# Antibody Fv variants against Genomic island nu Sa alpha2

Target, Genomic island nu Sa alpha2: MNTFHIALKRLPEEVQEMIMDKKLNDVLMYFMEHEVQDYYLMKYLSNIAHLKDEVEYHEMVASIYHFHFNYEVDAYDAAYYHYWRSLELTSFKDIELLEEFLQILDEPDFDIIEAENIEYIKNQIRLLKR

Starting Fv, numbered sequentially along each chain: VH: QVQLQESGPGLVKPSETLSLTCTVSGFSVSDDFWHWVRQAPGKGLEWLGVIAPGGTIYYNTPFTSRLTISVDTSKNQFSLKLSSVTAADTAVYYCARLWGTDNSHWGQGTLVTVSS VL: EIVLTQSPDFQSVTPKEKVTITCRASQSLYKSLHWYQQKPDQSPKLLIKHASTLQSGIPSRFSGSGSGTDFTLTINSLEAEDAATYYCQQSFSPRITFGQGTKLEIK

Here is the predicted structure of the unmutated complex.
């Protein structure tokens, strides 16, 4: 049994189809429009992101934590983690992702922050814009 | 498959410079975090420093005056120089890819003994 | 500096028993914590990444749990080959750190 298929089958059928079709941007909208309340579903989405380990999967999961489940106690920490993983996967060379990450940190609820990480990101942006 | 291999002298005299090179195969040295870690006999793992994508280098604070980490992208290698060594610097030295991309990859380790 | 404190430093354990090793971080890491096994004269070997993800090829008796500051490595039925030193390591910062290590011996 493929561990990806196990996690996928735990999700609503419409979300399964969106993931299979690589329409990952639609998954956040589905959660918001259907007012999905089952926070336990994030376990399966997070597992999928770890298994695929690609920027778009981590961005999908981060956005759902950040914009849909942001009232949950660990949601901002989880969002930060997945946004950071997206930077790692691009070897910190994607200027748009780096700038997006800094913009997200302006929100007061993001309190899981390491000052040296922020300085590294700023330095990367400066090097890439030259 | 990513592989790392340390090379360099196994014996260094006190006050001299310990110099090691890590040769990386199967992945670009420019695209990840590459660490030096050492382990004195019978002791725990001690992080020395890292070179990050883009060339930023972080050193463990006690080593900032003695330690230099560098990279040679044409040979896909990164290197360590530790100056003014004493017996306390006797250890197994590892190069490693520890974080961020796929799996942990460690070199086999090389014992460097500081002795007259 | 992010400090990782392991407990216990040393444990002598009977085969087939459940073993629990803890790692406490000086600040929240969320899930940016990893576990290594090191046998004598060998390089450390990654067991668990991101707090709870078991590495390919690692026996299922190993598991990890925790988030934030408190993390646990569990060996559900200890085998003789599990005698080793275990380290936690954080990747929350490029300035990584290791716990001081936990040595397991077989009775």
């Amino acid at each position: 049994m493929n561990t990806f298929h196990i996690a996928l089958k735990r999700l609503p059928e419409e979300v399964q189809e969106m993931i299979m079709d690589k329409k990952l941007n639609d998954v956040l909208m589905y959660f918001m429009e259907h007012e999905v309340q089952d926070y336990y579903l994030m376990k399966y989405l997070s597992n999928i992101a770890h298994l695929k380990d690609e920027v778009e999967y981590h961005e999908m999961v981060a956005s759902i934590y950040h914009f849909h489940f942001n009232y949950e106690v660990d949601a901002y920490d989880a969002a930060y983690y997945h946004y950071w993983r997206s930077l790692e996967l691009t070897s910190f060379k994607d200027i748009e992702l780096l700038e997006e990450f800094l913009q997200i940190l302006d929100e007061p609820d993001f309190d899981i922050i390491e000052a040296e990480n922020i300085e590294y990101i700023k330095n990367q942006i400066r090097l890439l814009k030259r | 498959q990513v592989q790392l291999q340390e090379s360099g002298p196994g014996l260094v005299k006190p006050s001299e410079t310990l110099s090691l090179t890590c040769t990386v195969s199967g992945f670009s040295v420019s695209d990840d975090f590459w660490h030096w870690v050492r382990q004195a006999p019978g002791k725990g793992l001690e992080w020395l420093g890292v070179i990050a994508p883009g060339g930023t280098i972080y050193y463990n604070t006690p080593f900032t005056s003695r330690l230099t980490i560098s990279v040679d992208t044409s040979k896909n290698q990164f290197s360590l120089k530790l100056s003014s060594v004493t017996a306390a610097d006797t250890a197994v030295y590892y190069c490693a890819r520890l974080w961020g991309t796929d799996n942990s990859h460690w070199g086999q380790g090389t014992l460097v003994t500081v002795s007259s | 500096e992010i400090v990782l404190t392991q407990s216990p430093d040393f444990q002598s354990v009977t085969p087939k028993e459940k073993v629990t090793i803890t790692c406490r971080a000086s600040q929240s890491l969320y899930k940016s914590l990893h576990w290594y096994q090191q046998k004598p004269d060998q390089s450390p070997k990654l067991l668990i990444k991101h707090a709870s993800t078991l590495q390919s090829g690692i026996p299922s008796r190993f598991s990890g749990s925790g988030s934030g500051t408190d993390f646990t490595l569990t060996i559900n039925s200890l085998e003789a080959e599990d005698a080793a030193t275990y380290y936690c390591q954080q990747s929350f910062s490029p300035r990584i750190t290791f716990g001081q290590g936990t040595k397991l011996e077989i009775k």

All structures and binding effects described here were computed predictions, not measurements.

## 1. Heavy-chain S30Q and light-chain R95W

The pair was annotated as affinity-enhancing in the prediction, relative to the start. Light-chain R95, in CDR-L3, had formed a salt bridge with target E116. Tryptophan gave up the charge but still lay against E116, suggesting that the bridge was dispensable. Heavy-chain position 30 only grazed target K93 before and after, while heavy-chain Y58 gained contact with target Y120. Both replacements were carried forward in the new incumbent, their separate contributions unresolved.

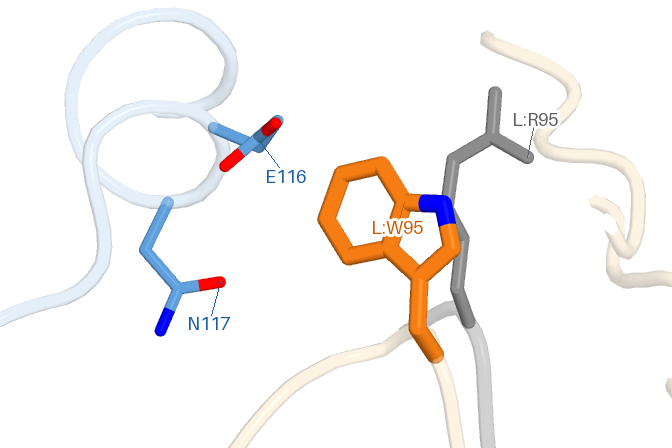
Light-chain R95W beside target E116 and N117, with the old side chain gray, the new one orange and target residues blue. Here and below, any dashes link polar atoms that lie close in one sampled model; the discussion ignores those that don't recur across predictions.

## 2. Light-chain S32M

Predicted affinity fell sharply against the incumbent. In CDR-L1, the serine had only brushed target Y81. Methionine packed against that ring, but neighboring light-chain K31 lost its own contact with it. The longer side chain may have crowded a useful arrangement, and it was not kept.

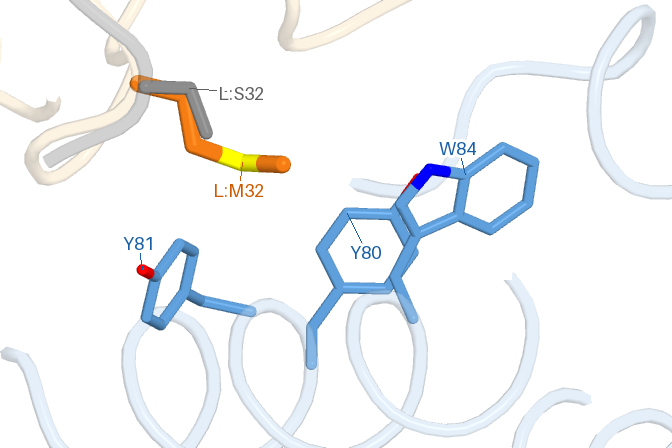
Light-chain S32M with target Y80, Y81 and W84.

## 3. Heavy-chain W99V and light-chain W95A

The computed call was that binding went down. Heavy-chain W99, in CDR-H3, had rested on target W84 and E88, and light-chain W95 on target E116. The Fv now adopted a different pose, with valine skimming target R10, Y40 and Y44 and alanine making no consistent contact. One or both large rings probably helped fix the original orientation. The incumbent stayed.

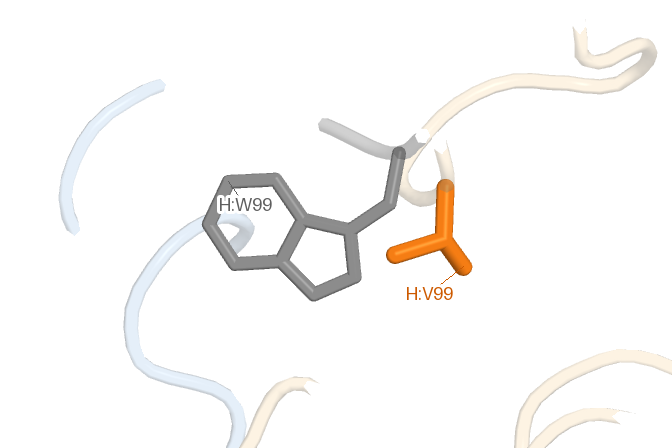
Heavy-chain W99V, with the old binder laid onto the new pose and no target residue near enough to draw.

## 4. Heavy-chain F33K and G100E

The prediction marked this candidate as strongly affinity-reducing. Heavy-chain F33, in CDR-H1, had packed against target F92 and Y120, and the backbone of heavy-chain G100 had hydrogen-bonded to target R85. No reliable pose emerged, so a charge beside aromatic rings and the loss of glycine's flexibility remained only possible causes. Both replacements were dropped.

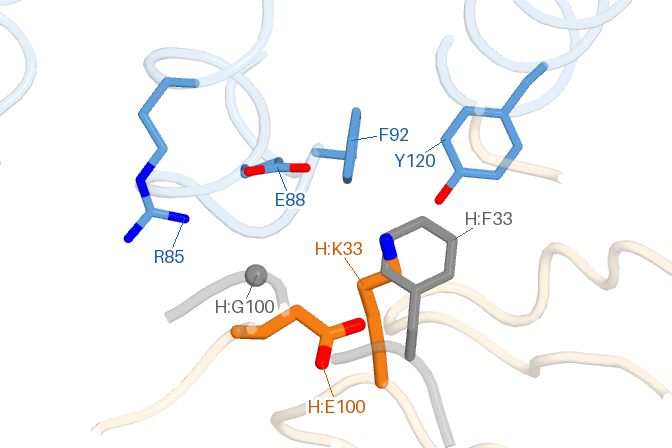
Heavy-chain F33K and G100E with target R85, E88, F92 and Y120.

## 5. Heavy-chain G100T and light-chain Y30F

With the incumbent as reference, modelled affinity decreased. Threonine lost the glycine's backbone hydrogen bond to target R85. In CDR-L1, phenylalanine preserved the packing against target D77, A78 and Y81 but, lacking a hydroxyl, lost the hydrogen bond to target Y65. Either missing bond could have mattered, and neither replacement was kept.

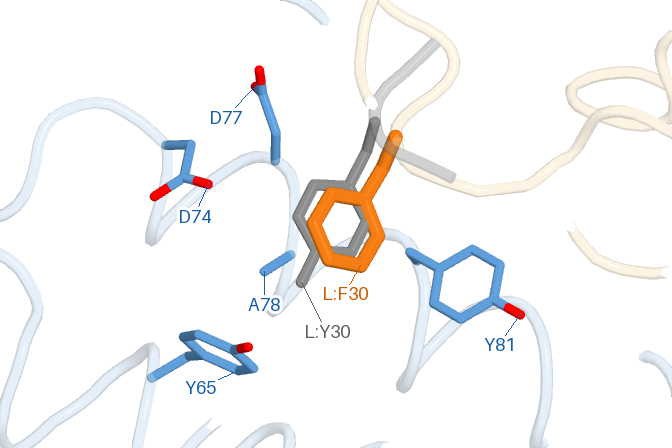
Light-chain Y30F with target Y65, D74, D77, A78 and Y81.

## 6. Heavy-chain P53A and light-chain S32T

The call here was that predicted binding was down. Alanine, in CDR-H2, retained the backbone hydrogen bond to target Y120, and threonine made fuller contact with target Y81. However, light-chain K31 came off target Y81, as in candidate 2, and heavy-chain W99 came off target E88. Added bulk in CDR-L1 or a looser CDR-H2 without proline may have been responsible. The incumbent held.

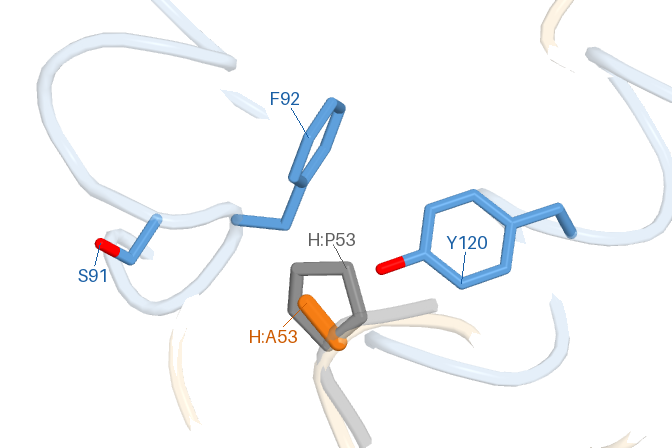
Heavy-chain P53A with target S91, F92 and Y120.

## 7. Heavy-chain F33V and A52W

The computed annotation was affinity-enhancing. In CDR-H2, alanine had touched target Y120, whereas tryptophan reached target F92, I121 and Q124. The smaller valine left target Y120 and sat against S91 and F92, plausibly making room for the indole, although neither replacement was tested alone.

Heavy-chain D32 and T56 gained hydrogen bonds to target S91 and Q124, respectively, and heavy-chain P53 met target K93. Backbone hydrogen bonds from heavy-chain D31 to target S91 and heavy-chain P53 to target Y120 disappeared, as did a potentially repulsive approach of heavy-chain D102 to target D53. This candidate became the incumbent.

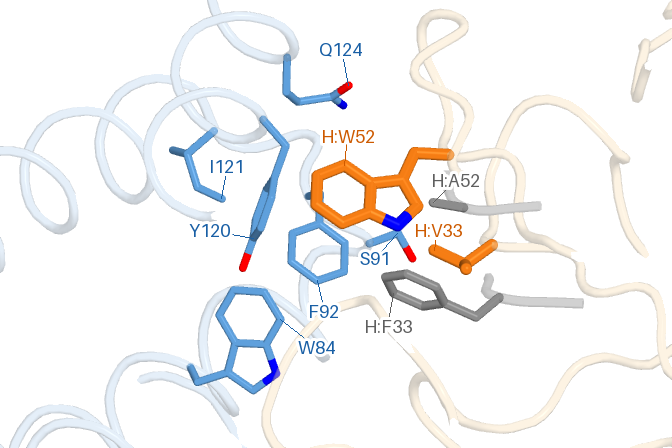
Heavy-chain A52W and F33V with target W84, S91, F92, Y120, I121 and Q124.

## 8. Heavy-chain Y58G

Predicted affinity increased over the incumbent. The CDR-H2 tyrosine had leaned on target Y120, while glycine hydrogen-bonded to it through the backbone. Heavy-chain T56 gained packing against target Q124, and light-chain S32 lost contact with target Y81. Removing the ring may have let the loop settle closer to the target helix. The replacement was carried forward.

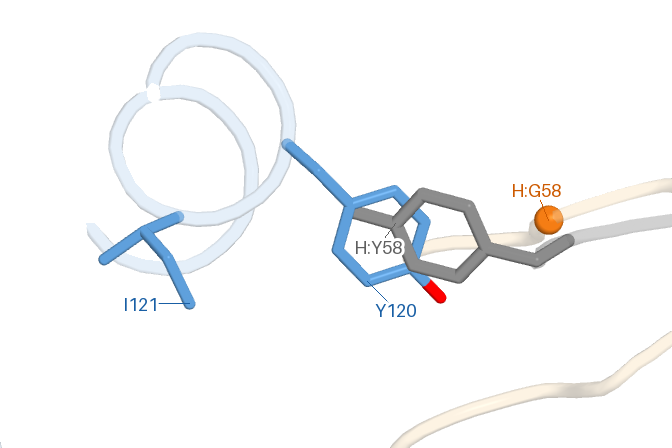
Heavy-chain Y58G with target Y120 and I121.

## 9. Heavy-chain D31S and P53Y

Binding was called far down in the prediction. Heavy-chain D31 had formed a salt bridge with target K93. Heavy-chain P53 had nestled against target S91 and K93, with a backbone hydrogen bond to Q124. Serine removed the charge and tyrosine swapped a compact, rigid residue for a bulky one, but the pose was too uncertain to show which mattered. Neither was retained.

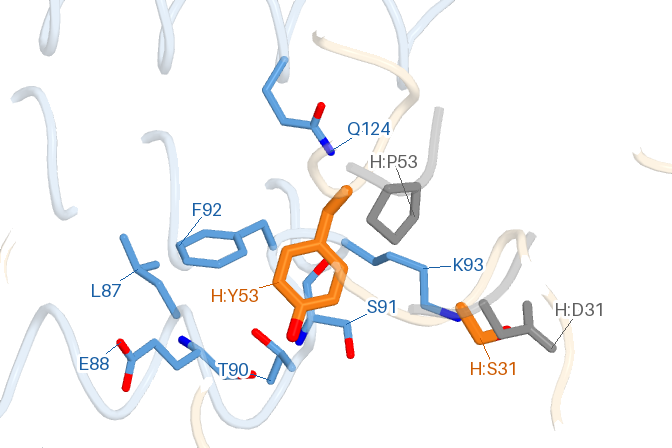
Heavy-chain P53Y and D31S laid onto the earlier pose, with target residues including S91, F92, K93 and Q124.

## 10. Heavy-chain T56I and light-chain P94L

The modelled annotation was strongly affinity-reducing. Heavy-chain T56 had hydrogen-bonded to target Q124 and, through its backbone, to Y120. Isoleucine lost both bonds while extending its packing to target N123 and L127. In CDR-L3, leucine kept proline's contacts with target W84, N117 and Y120 and added a backbone hydrogen bond to N117. The new contacts apparently could not offset the lost polar bonds, the lost proline rigidity, or both. The incumbent stayed.

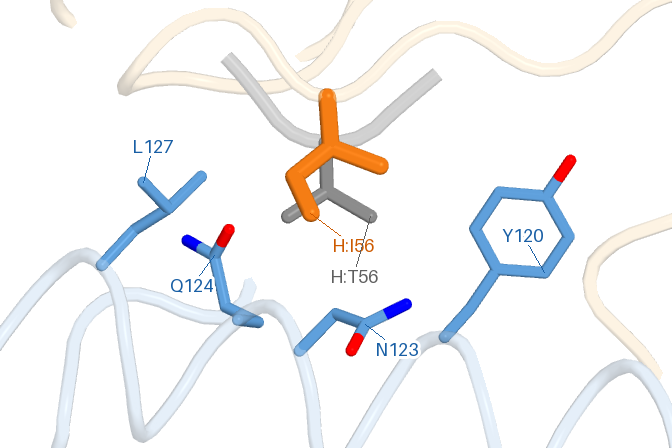
Heavy-chain T56I with target Y120, N123, Q124 and L127.

## 11. Heavy-chain W99E and light-chain W95R

Expected affinity dropped far below the incumbent's, and the Fv could not be placed reliably. Heavy-chain W99 had lain against target E88, which could repel a glutamate. Light-chain W95 had by now spanned target E116, N117 and Y120, a surface that flexible arginine might cover less well. Both tryptophans remained in the incumbent.

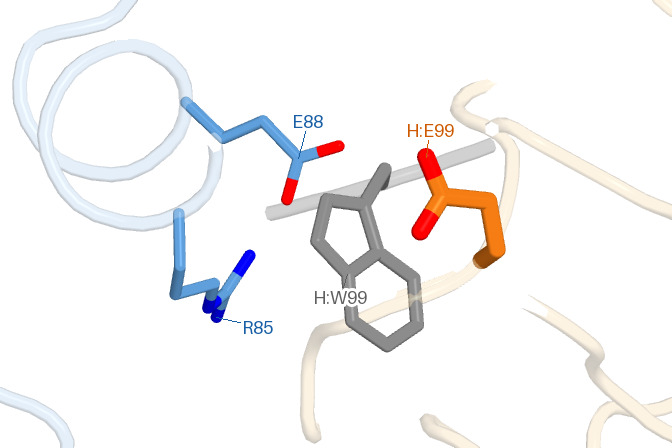
Heavy-chain W99E laid onto the earlier pose, with target R85 and E88.

## 12. Heavy-chain D32S and light-chain S28A

The computed call put binding sharply down. Heavy-chain D32 had hydrogen-bonded to target S91, and light-chain S28 to target D77. The replacements removed a carboxylate from CDR-H1 and a hydroxyl from CDR-L1, possibly breaking those bonds, though no dependable pose was available to check. The candidate was set aside.

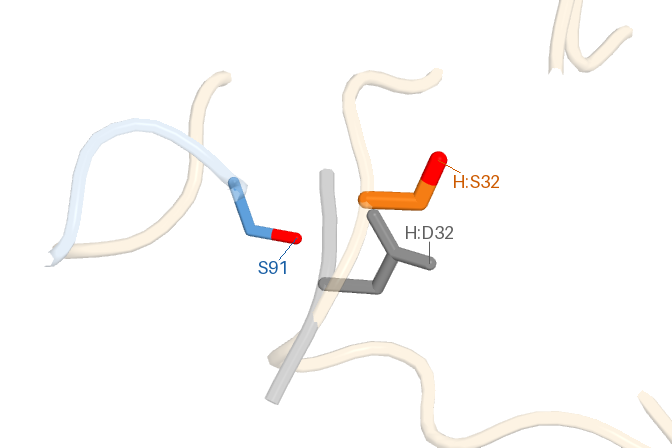
Heavy-chain D32S with target S91.

## 13. Heavy-chain T56H and G58F

This pair was predicted to be strongly affinity-reducing. Both original residues had made backbone hydrogen bonds to target Y120, and threonine had also bonded to target Q124. Two added rings may have pushed CDR-H2 away from the helix, but the complex was too uncertain to confirm this. Neither replacement was kept.

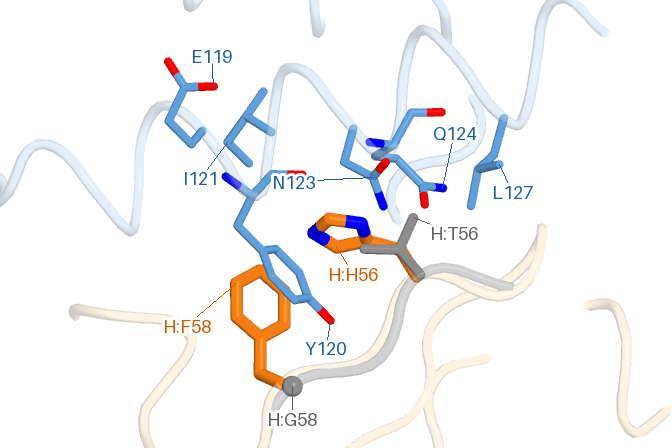
Heavy-chain T56H and G58F laid onto the earlier pose, with target residues including Y120, N123 and Q124.

## 14. Heavy-chain V50W

Against the incumbent, predicted affinity decreased steeply. In CDR-H2, valine had scarcely reached target Y120. Tryptophan packed against it, but heavy-chain W52 lost that contact and picked up target K93 and L128. Heavy-chain Q30 gained a backbone hydrogen bond to target K93, while heavy-chain D31 lost its salt bridge there and heavy-chain V33 left target F92. The new indole seemed to compete with its neighbor for space, and it was rejected.

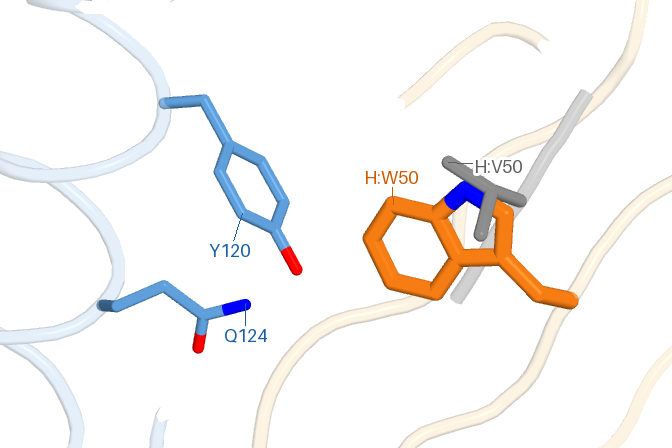
Heavy-chain V50W with target Y120 and Q124.

## The final design and what the predictions favored

Candidate 8 was the overall best, with predicted binding far better than the start. It carried heavy-chain S30Q, F33V, A52W and Y58G, and light-chain R95W.

Final sequence: VH: QVQLQESGPGLVKPSETLSLTCTVSGFSVQDDVWHWVRQAPGKGLEWLGVIWPGGTIGYNTPFTSRLTISVDTSKNQFSLKLSSVTAADTAVYYCARLWGTDNSHWGQGTLVTVSS VL: EIVLTQSPDFQSVTPKEKVTITCRASQSLYKSLHWYQQKPDQSPKLLIKHASTLQSGIPSRFSGSGSGTDFTLTINSLEAEDAATYYCQQSFSPWITFGQGTKLEIK

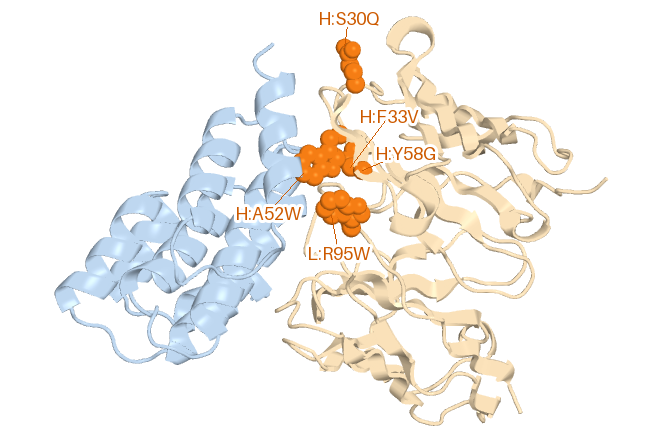
The final complex, with the target pale blue, the binder pale orange and side chains that differ from the start as orange spheres.

The predictions favored large aromatics at selected sites: heavy-chain W52, paired with a smaller V33, at the target patch of W84, F92, Y120 and I121; heavy-chain W99 against target E88; and light-chain W95 across target E116, N117 and Y120. Around these, they favored polar partners: heavy-chain D31, D32 and T56 for target K93, S91 and Q124, and light-chain S28 and Y30 near target D77. Compact residues suited heavy-chain G58, G100 and P53, which bonded through their backbones. Most of these preferences rested on paired replacements and were therefore tentative for any single position.

The clearest thing to avoid was added bulk at heavy-chain 50 and 58 or light-chain 32. Candidates that put charges at heavy-chain 33, 99 or 100, or removed hydrogen-bonding groups while changing a second site, also tended to fare poorly. Extra packing did not improve predicted binding when it came at the cost of well-placed neighboring contacts.